# Side-chain changes in a minibinder against an archaeal PIN domain protein

The target is a putative nucleic acid-binding protein from Archaea that contains a PIN domain.

Target sequence: MSTRSVYLDSSAILKRYLNENGSDLVKKAFRDAYRGEVKLAFSFWNIGEVIGIFDKKLRRGQLTEEEFNFLKRGFLAEVKRFTRLGVLEVVPVHSLLLADAWELIERYHIYQADALQIVSAKYVKADAFYTADKRLHEVALKEGLNSILVGVRE

Starting binder: SELLKDSKRLFKRFMKLFKKLQKNPNGPDAKKIKKQLMDIAFQLLDNLNDADDESEEDKDMIEEMAMEAGDKLYQFISDN

Backbone model:
């Protein structure tokens, strides 16, 4: 029996590090990955998006410099460790994957970054797709992904 | 093992300091305590990264402590 895989977009990844509605489900996925019971996946693109959200919160005074550095270091350290353990796949952003995303842009009128999440999840054959974005969740369902809406954005 | 013993010591100290921080999250010592907690969390992670030669049982225990410390700090930062 193969290990169940969960693909996360940036909004879902953030639930691990910034406590919001849906954080319990995402934190469980990370704990299960540490135990080798689940395999996680997300795009290399998402790493920059997560760091960008931490940076935005710092600029808005919602994080101190020390808190920002802790979150960034913690996130990058966890990515490195999970990859080393073989429990995280960071999907490269390569040209063929981006080309596959273009059809979704036309069909659903979504940004390329969102289309990339769907095609990346298909590429790794994810058993579940976690997102907090209702629109992306709906498109993912239409594209045949087992999408799970993790909480509600504010 | 010595690594597990060190990790248990670190986690015990983490929990003591974390309880103190929760009682007075905006007190005069809060910034110092938060920095100490962050340092301990990274020390637990370092121990986990060094645990390749430990038994699976010991690695699992160190892993759980490191994850719990991180989770508590992530939660605290979000709430405060």
């Amino acid at each position: 029996m193969s290990t169940r895989s969960v693909y996360l977009d940036s909004s879902a990844i953030l639930k691990r590090y910034l406590n919001e509605n849906g954080s319990d489900l995402v934190k469980k996925a990370f704990r299960d990955a540490y135990r080798g019971e689940v395999k996680l996946a997300f795009s290399f693109w998402n790493i920059g998006e997560v760091i960008g959200i931490f940076d935005k919160k710092l600029r808005r005074g919602q994080l101190t410099e020390e808190e920002f550095n802790f979150l960034k270091r913690g996130f990058l350290a966890e990515v490195k460790r999970f990859t080393r353990l073989g429990v995280l796949e960071v999907v490269p952003v390569h040209s063929l994957l981006l080309a596959d995303a273009w059809e979704l842009i036309e069909r659903y009128h979504i940004y390329q970054a969102d289309a990339l999440q769907i095609v990346s999840a298909k590429y790794v054959k994810a058993d579940a797709f976690y997102t907090a974005d209702k629109r992306l969740h709906e498109v993912a369902l239409k594209e045949g992904l087992n999408s799970i809406l993790v909480g509600v954005r504010e | 093992s010595e690594l597990l013993k060190d990790s248990k010591r670190l986690f015990k100290r983490f929990m003591k300091l974390f309880k103190k921080l929760q009682k007075n999250p905006n007190g005069p010592d809060a910034k110092k305590i938060k920095k100490q907690l962050m340092d301990i969390a990274f020390q637990l992670l370092d121990n986990l990264n060094d645990a390749d030669d430990e038994s699976e049982e010991d690695k699992d225990m160190i892993e759980e402590m490191a994850m719990e410390a991180g989770d508590k700090l992530y939660q605290f930062i979000s709430d405060n």

All structures and effects on binding described here are computed predictions, with no experimental test behind them.

## Step 1: L48A+N49D+Y74F

L48A+N49D+Y74F is predicted to weaken binding, so the starting design remains the incumbent. On binder helix 2, alanine loses the leucine's packing against target Y34 and R81, while position 49 trades a hydrogen bond to target R81 for a salt bridge to target R73. On helix 3, F74 keeps the tyrosine's partners. The lost packing is a plausible cause, though not an isolated one.

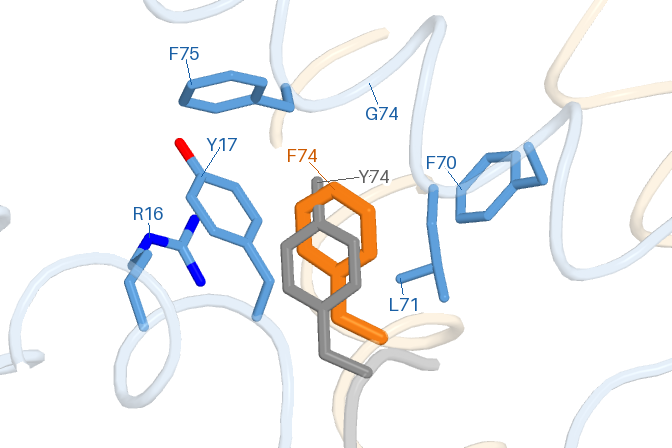
Y74F, with the old side chain in gray, the new one in orange, and target residues including R16, Y17, F70 and L71 in blue. The close-ups each come from a single predicted structure, whose polar contacts are dashed; the description keeps to bonds found in a majority of the models.

## Step 2: K31R+M38Y

K31R+M38Y leaves predicted affinity about the same and is not kept. On binder helix 2, R31 gains a salt bridge to target E66, and Y38 retains contact with target E66 and F70 but not E67. Binder A41 also leaves target F70, so gains and losses may cancel.

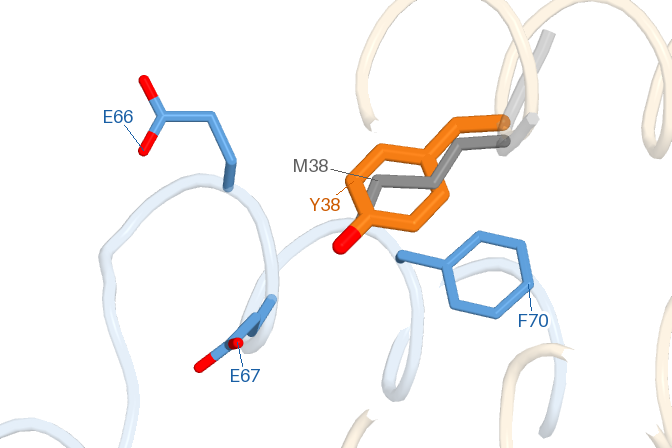
M38Y beside target E66, E67 and F70.

## Step 3: K35F+L48I+E63D

K35F+L48I+E63D is inferior to the incumbent by the score. On binder helix 2, F35 finds no stable partner, and I48 touches target R81 but no longer Y34. On helix 3, D63 forms a salt bridge to target R81, which loses its hydrogen bond from binder N49. The new charge pair apparently fails to offset the losses.

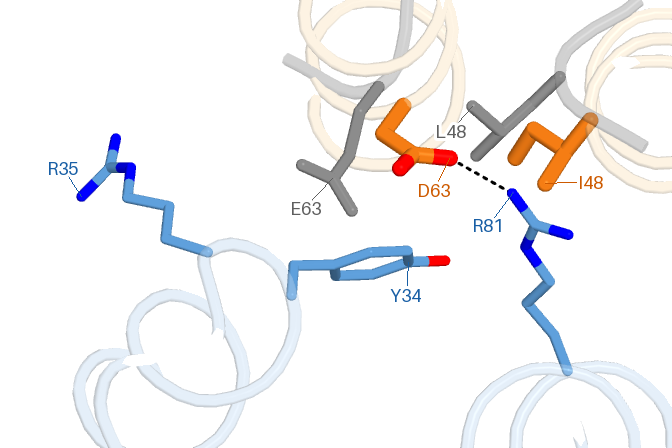
E63D and L48I with target Y34, R35 and R81.

## Step 4: Q75N+I77G

Q75N+I77G brings a large predicted loss. On binder helix 3, the shorter N75 gives up a hydrogen bond to target N19 and meets target K27 instead. Glycine removes the side chain that lay against target E67 and F70, and may also destabilize the helix. The binder shifts, and its K34 loses the salt bridge to target E67.

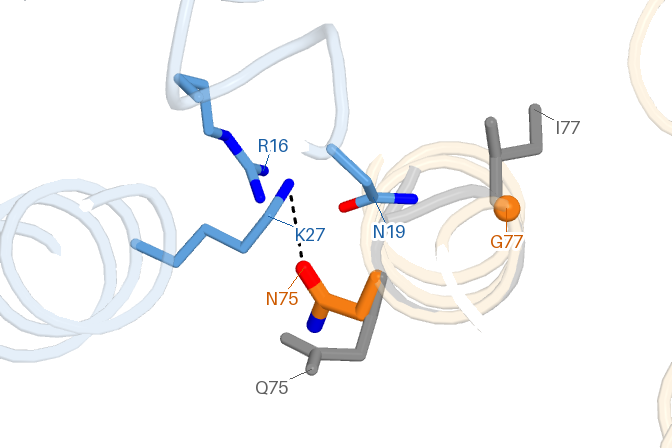
Q75N+I77G near target R16, N19 and K27, with the old binder overlaid on the new pose.

## Step 5: A41W+D71Q

With A41W+D71Q, the design is far less likely to bind, by the model. In the incumbent, A41 on helix 2 rests against target F70, and D71 on helix 3 pairs with target R16 and R31. The variant cannot be placed reliably, so its contacts are unknown. Crowding by tryptophan and loss of the negative charge are both possible causes.

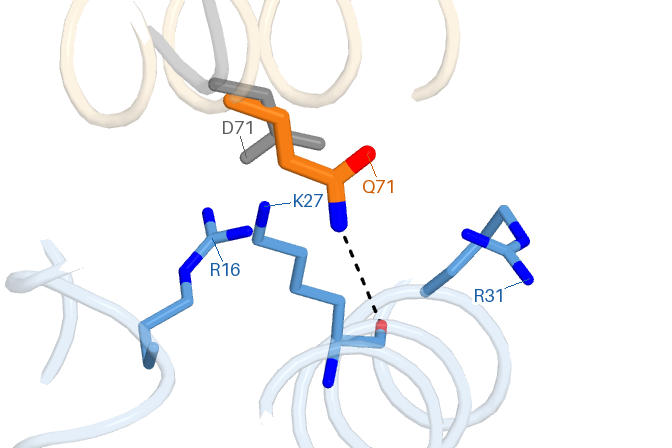
D71Q with target R16, K27 and R31.

## Step 6: A41T+L45E+I77Q

A41T+L45E+I77Q is expected to reduce affinity sharply. On binder helix 2, T41 still meets target F70, and E45 gains a salt bridge to target R73. The polar Q77 keeps target E67 but loses target F70, suggesting that this ring prefers a nonpolar neighbor. Contacts from binder N49 to target R81 and from binder Y74 to target R16 also disappear.

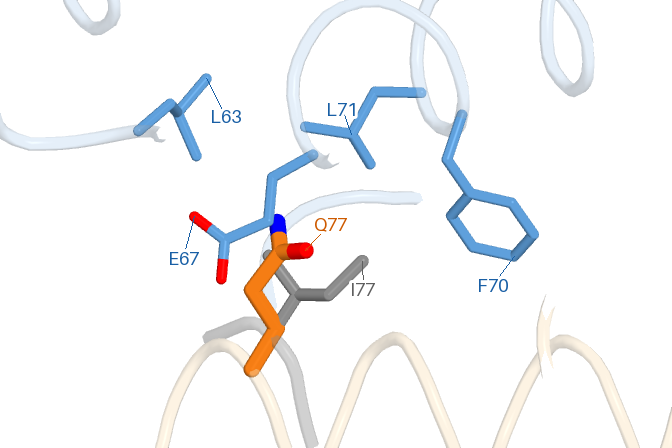
I77Q among target L63, E67, F70 and L71.

## Step 7: L48P+D52E

Weaker binding is predicted for L48P+D52E. Proline only grazes target R81, where leucine lay against both R81 and Y34, and it may distort binder helix 2. In the following loop, E52 loses the aspartate's salt bridge to target R84 despite carrying the same charge.

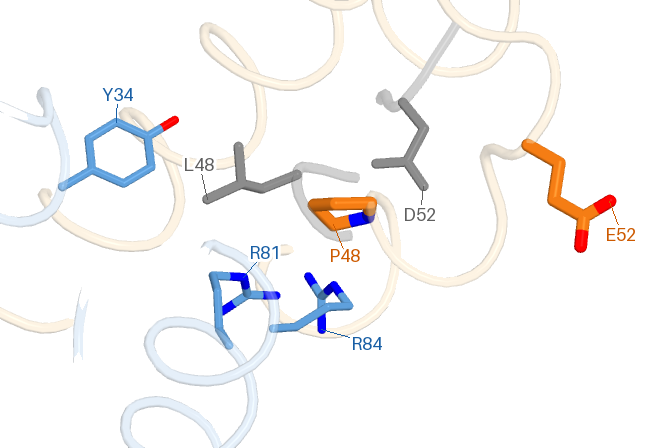
L48P+D52E with target Y34, R81 and R84.

## Step 8: F42Y+L45E+N49Y

F42Y+L45E+N49Y, all on binder helix 2, is about level by the score, and the incumbent stays. Y42 preserves the aromatic packing against target F70 and R73, while E45 and binder D46 form salt bridges to that arginine. These gains may be offset because Y49 loses the hydrogen bond to target R81 and binder I77 leaves target F70.

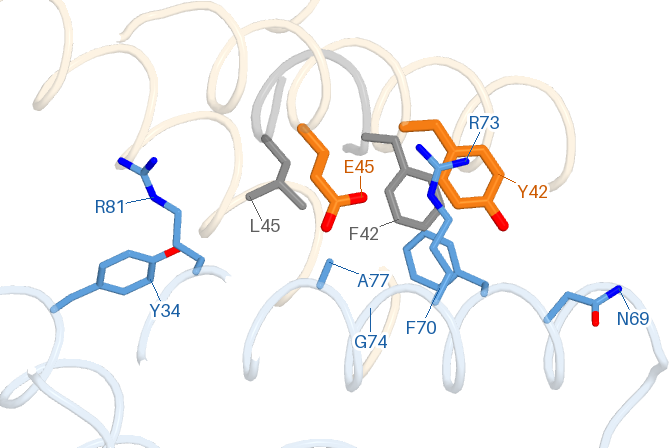
F42Y and L45E near target F70, R73, A77 and R81.

## Step 9: Y74T+I77H

Y74T+I77H is predicted to weaken binding greatly. In the incumbent's helix 3, Y74 lies against target R16, Y17, F70 and L71, and I77 against target E67 and F70. No dependable arrangement emerges for the variant. A small threonine and a more polar histidine probably cover this largely hydrophobic patch poorly.

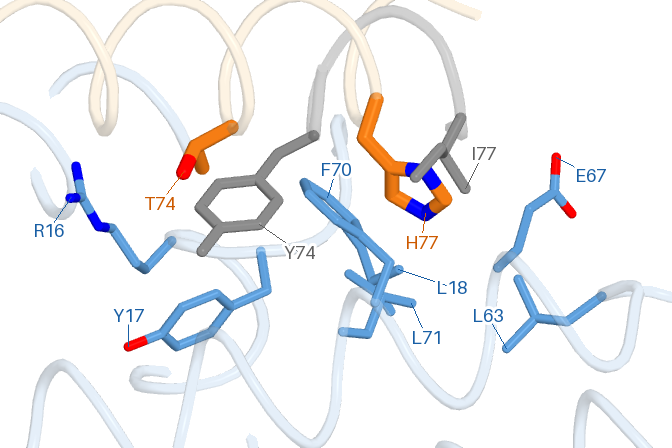
Y74T+I77H with target R16, Y17, E67, F70 and L71.

## Step 10: N49F+E63W+E68D

N49F+E63W+E68D is far inferior by the score. Binder F49 touches target A77 in place of the hydrogen bond to target R81, and W63 stays on target Y34. The shorter D68 on helix 3 loses its salt bridge to target R31, while binder M67 leaves target F30 and R31. The added rings seem not to make up for these contacts.

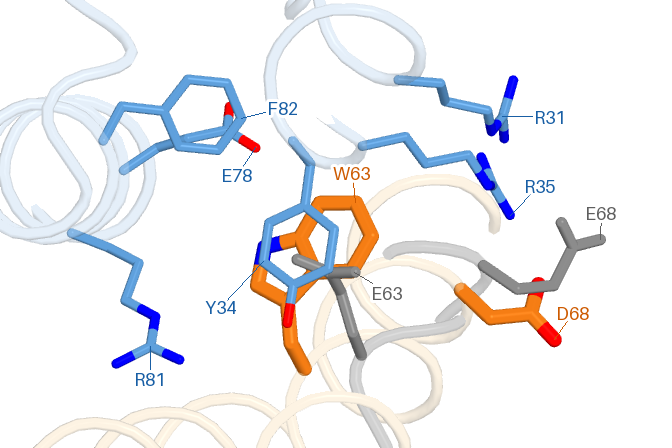
E63W and E68D near target R31, Y34, R35 and R81.

## Step 11: K23A+E63Q

K23A+E63Q yields a predicted gain and becomes the incumbent. Position 23, on binder helix 1, has no lasting target contact in either form. On helix 3, Q63 keeps the packing against target Y34 and adds a hydrogen bond to target R81. A neutral amide with glutamate's reach may suit this site, although the two changes are not tested apart.

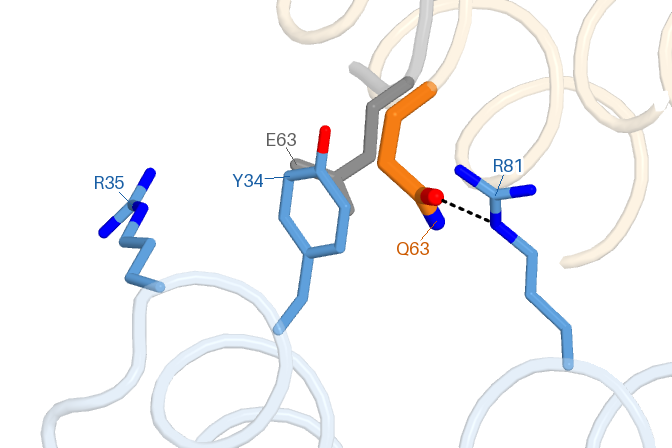
E63Q beside target Y34, R35 and R81.

## Step 12: N49D+D60L+G70F

N49D+D60L+G70F is expected to enhance affinity and is carried forward. Binder D49 replaces a hydrogen bond to target R81 with salt bridges to target R81 and R84. On helix 3, the new binder F70 lies against target F70, which glycine scarcely reached, while L60 gives up a hydrogen bond to target Y34.

Both the charge pairing and the aromatic packing may help. In step 1, D49 pairs with target R73 instead, so its role appears to depend on the surrounding residues.

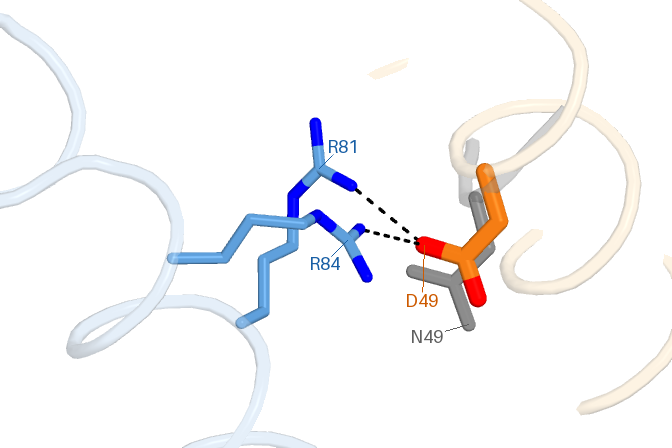
N49D with target R81 and R84.

## Step 13: K34E+M67I+I77A

A large loss is predicted for K34E+M67I+I77A. On binder helix 2, E34 turns a salt bridge with target E67 into a close approach of like charges. On helix 3, I67 keeps target Y34 but not R31, and A77 loses target E67 and F70. Repulsion and reduced packing are likely contributors.

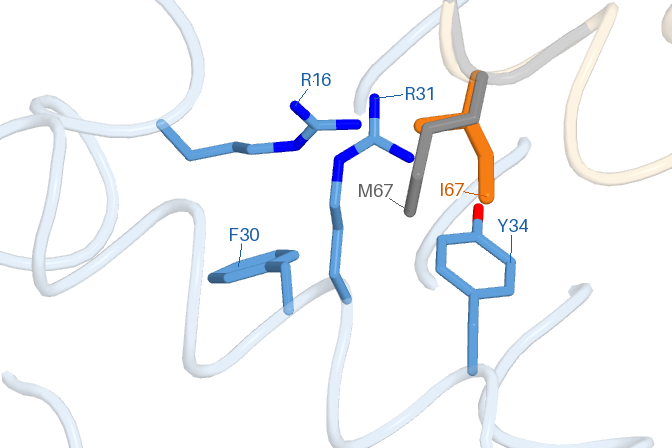
M67I with target R16, F30, R31 and Y34.

## Step 14: M67I

M67I alone is predicted to strengthen binding and joins the incumbent. Isoleucine meets target R31 and Y34 just as methionine does, so the contacts do not explain the gain. The result points to K34E, I77A or both as the source of the loss in step 13.

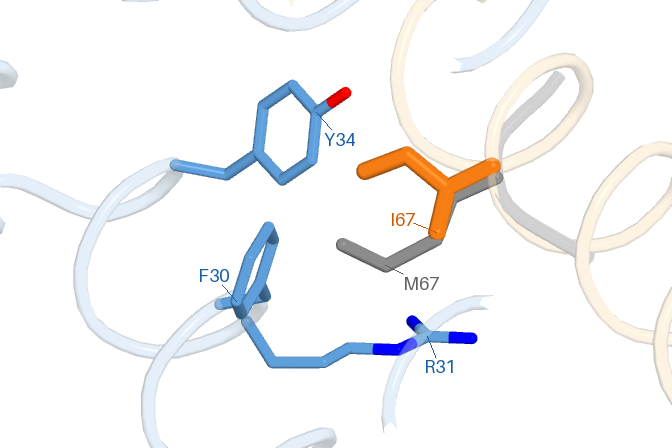
M67I beside target F30, R31 and Y34.

## Step 15: K35N+A41F+F42D

K35N+A41F+F42D makes binding much less likely, by the model. On binder helix 2, N35 nearly loses target E66, F41 reaches target F70 and G74, and D42 gains a salt bridge to target R73 but leaves target F70. The binder moves, breaking the salt bridges from its D49 to target R81 and R84. Added bulk at position 41 or the missing ring at 42 may drive the shift.

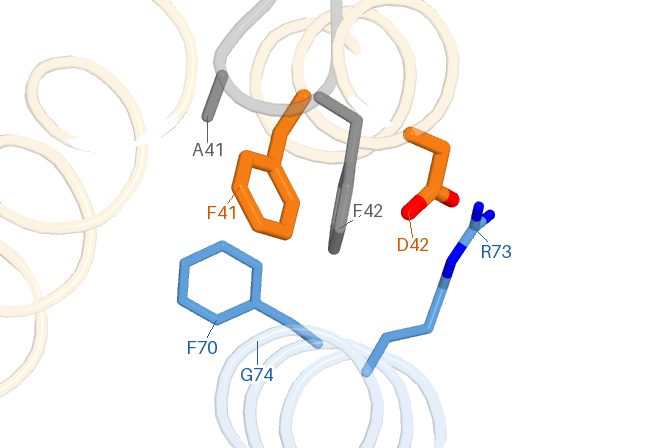
F42D and A41F with target F70, R73 and G74.

## Step 16: K32R+Q75E+D79N

K32R+Q75E+D79N has little effect on expected affinity and is not adopted. Binder positions 32 and 79 make no lasting target contact before or after. On helix 3, E75 stays against target N19 without the glutamine's hydrogen bond, suggesting that this bond is dispensable.

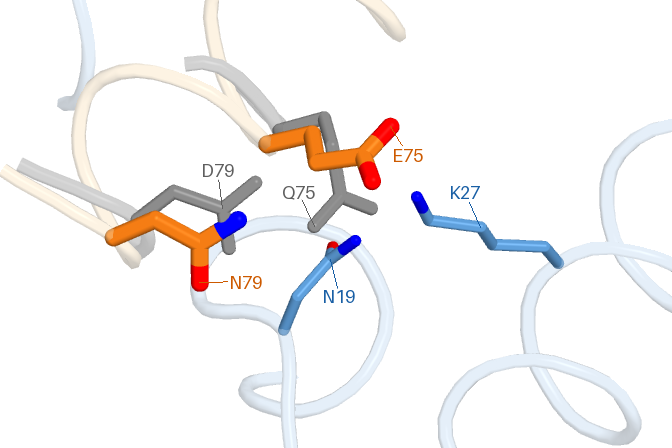
Q75E and D79N near target N19 and K27.

## The final design and what the predictions favor

The best design is the incumbent from step 14, which carries K23A+N49D+D60L+E63Q+M67I+G70F. It is far superior to the start by the score, and its interface is modeled with confidence.

Final binder: SELLKDSKRLFKRFMKLFKKLQANPNGPDAKKIKKQLMDIAFQLLDNLDDADDESEEDKLMIQEMAIEAFDKLYQFISDN

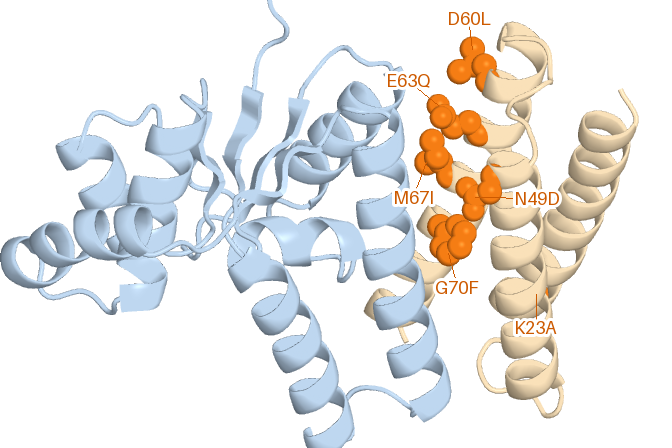
The final complex, with the target in pale blue, the binder in pale orange, and side chains that differ from the start as orange spheres.

The predictions favor a largely hydrophobic surface around target F70, built from binder M38, A41, F42, F70, L73, Y74 and I77. Most changes come in groups, so individual preferences are inferences: a small residue at binder position 41, rings at 42, 70 and 74, and a sizable nonpolar side chain at 77. Near target Y34 and R81, the favored binder residues are L48, Q63 and I67, with only isoleucine supported by a single change.

Complementary charges surround this packing. Binder K34 pairs with target E67, binder D49 and D52 with the target's R81 and R84 patch, and binder E64, E68 and D71 with its R16 and R31 patch. Extra salt bridges to target R73 accompany no predicted gain. The predictions argue against designs that put large rings at binder position 41, replace L48, shorten E68, neutralize D71, reverse the charge of K34, remove the ring at 42 or 74, or make position 77 small or polar.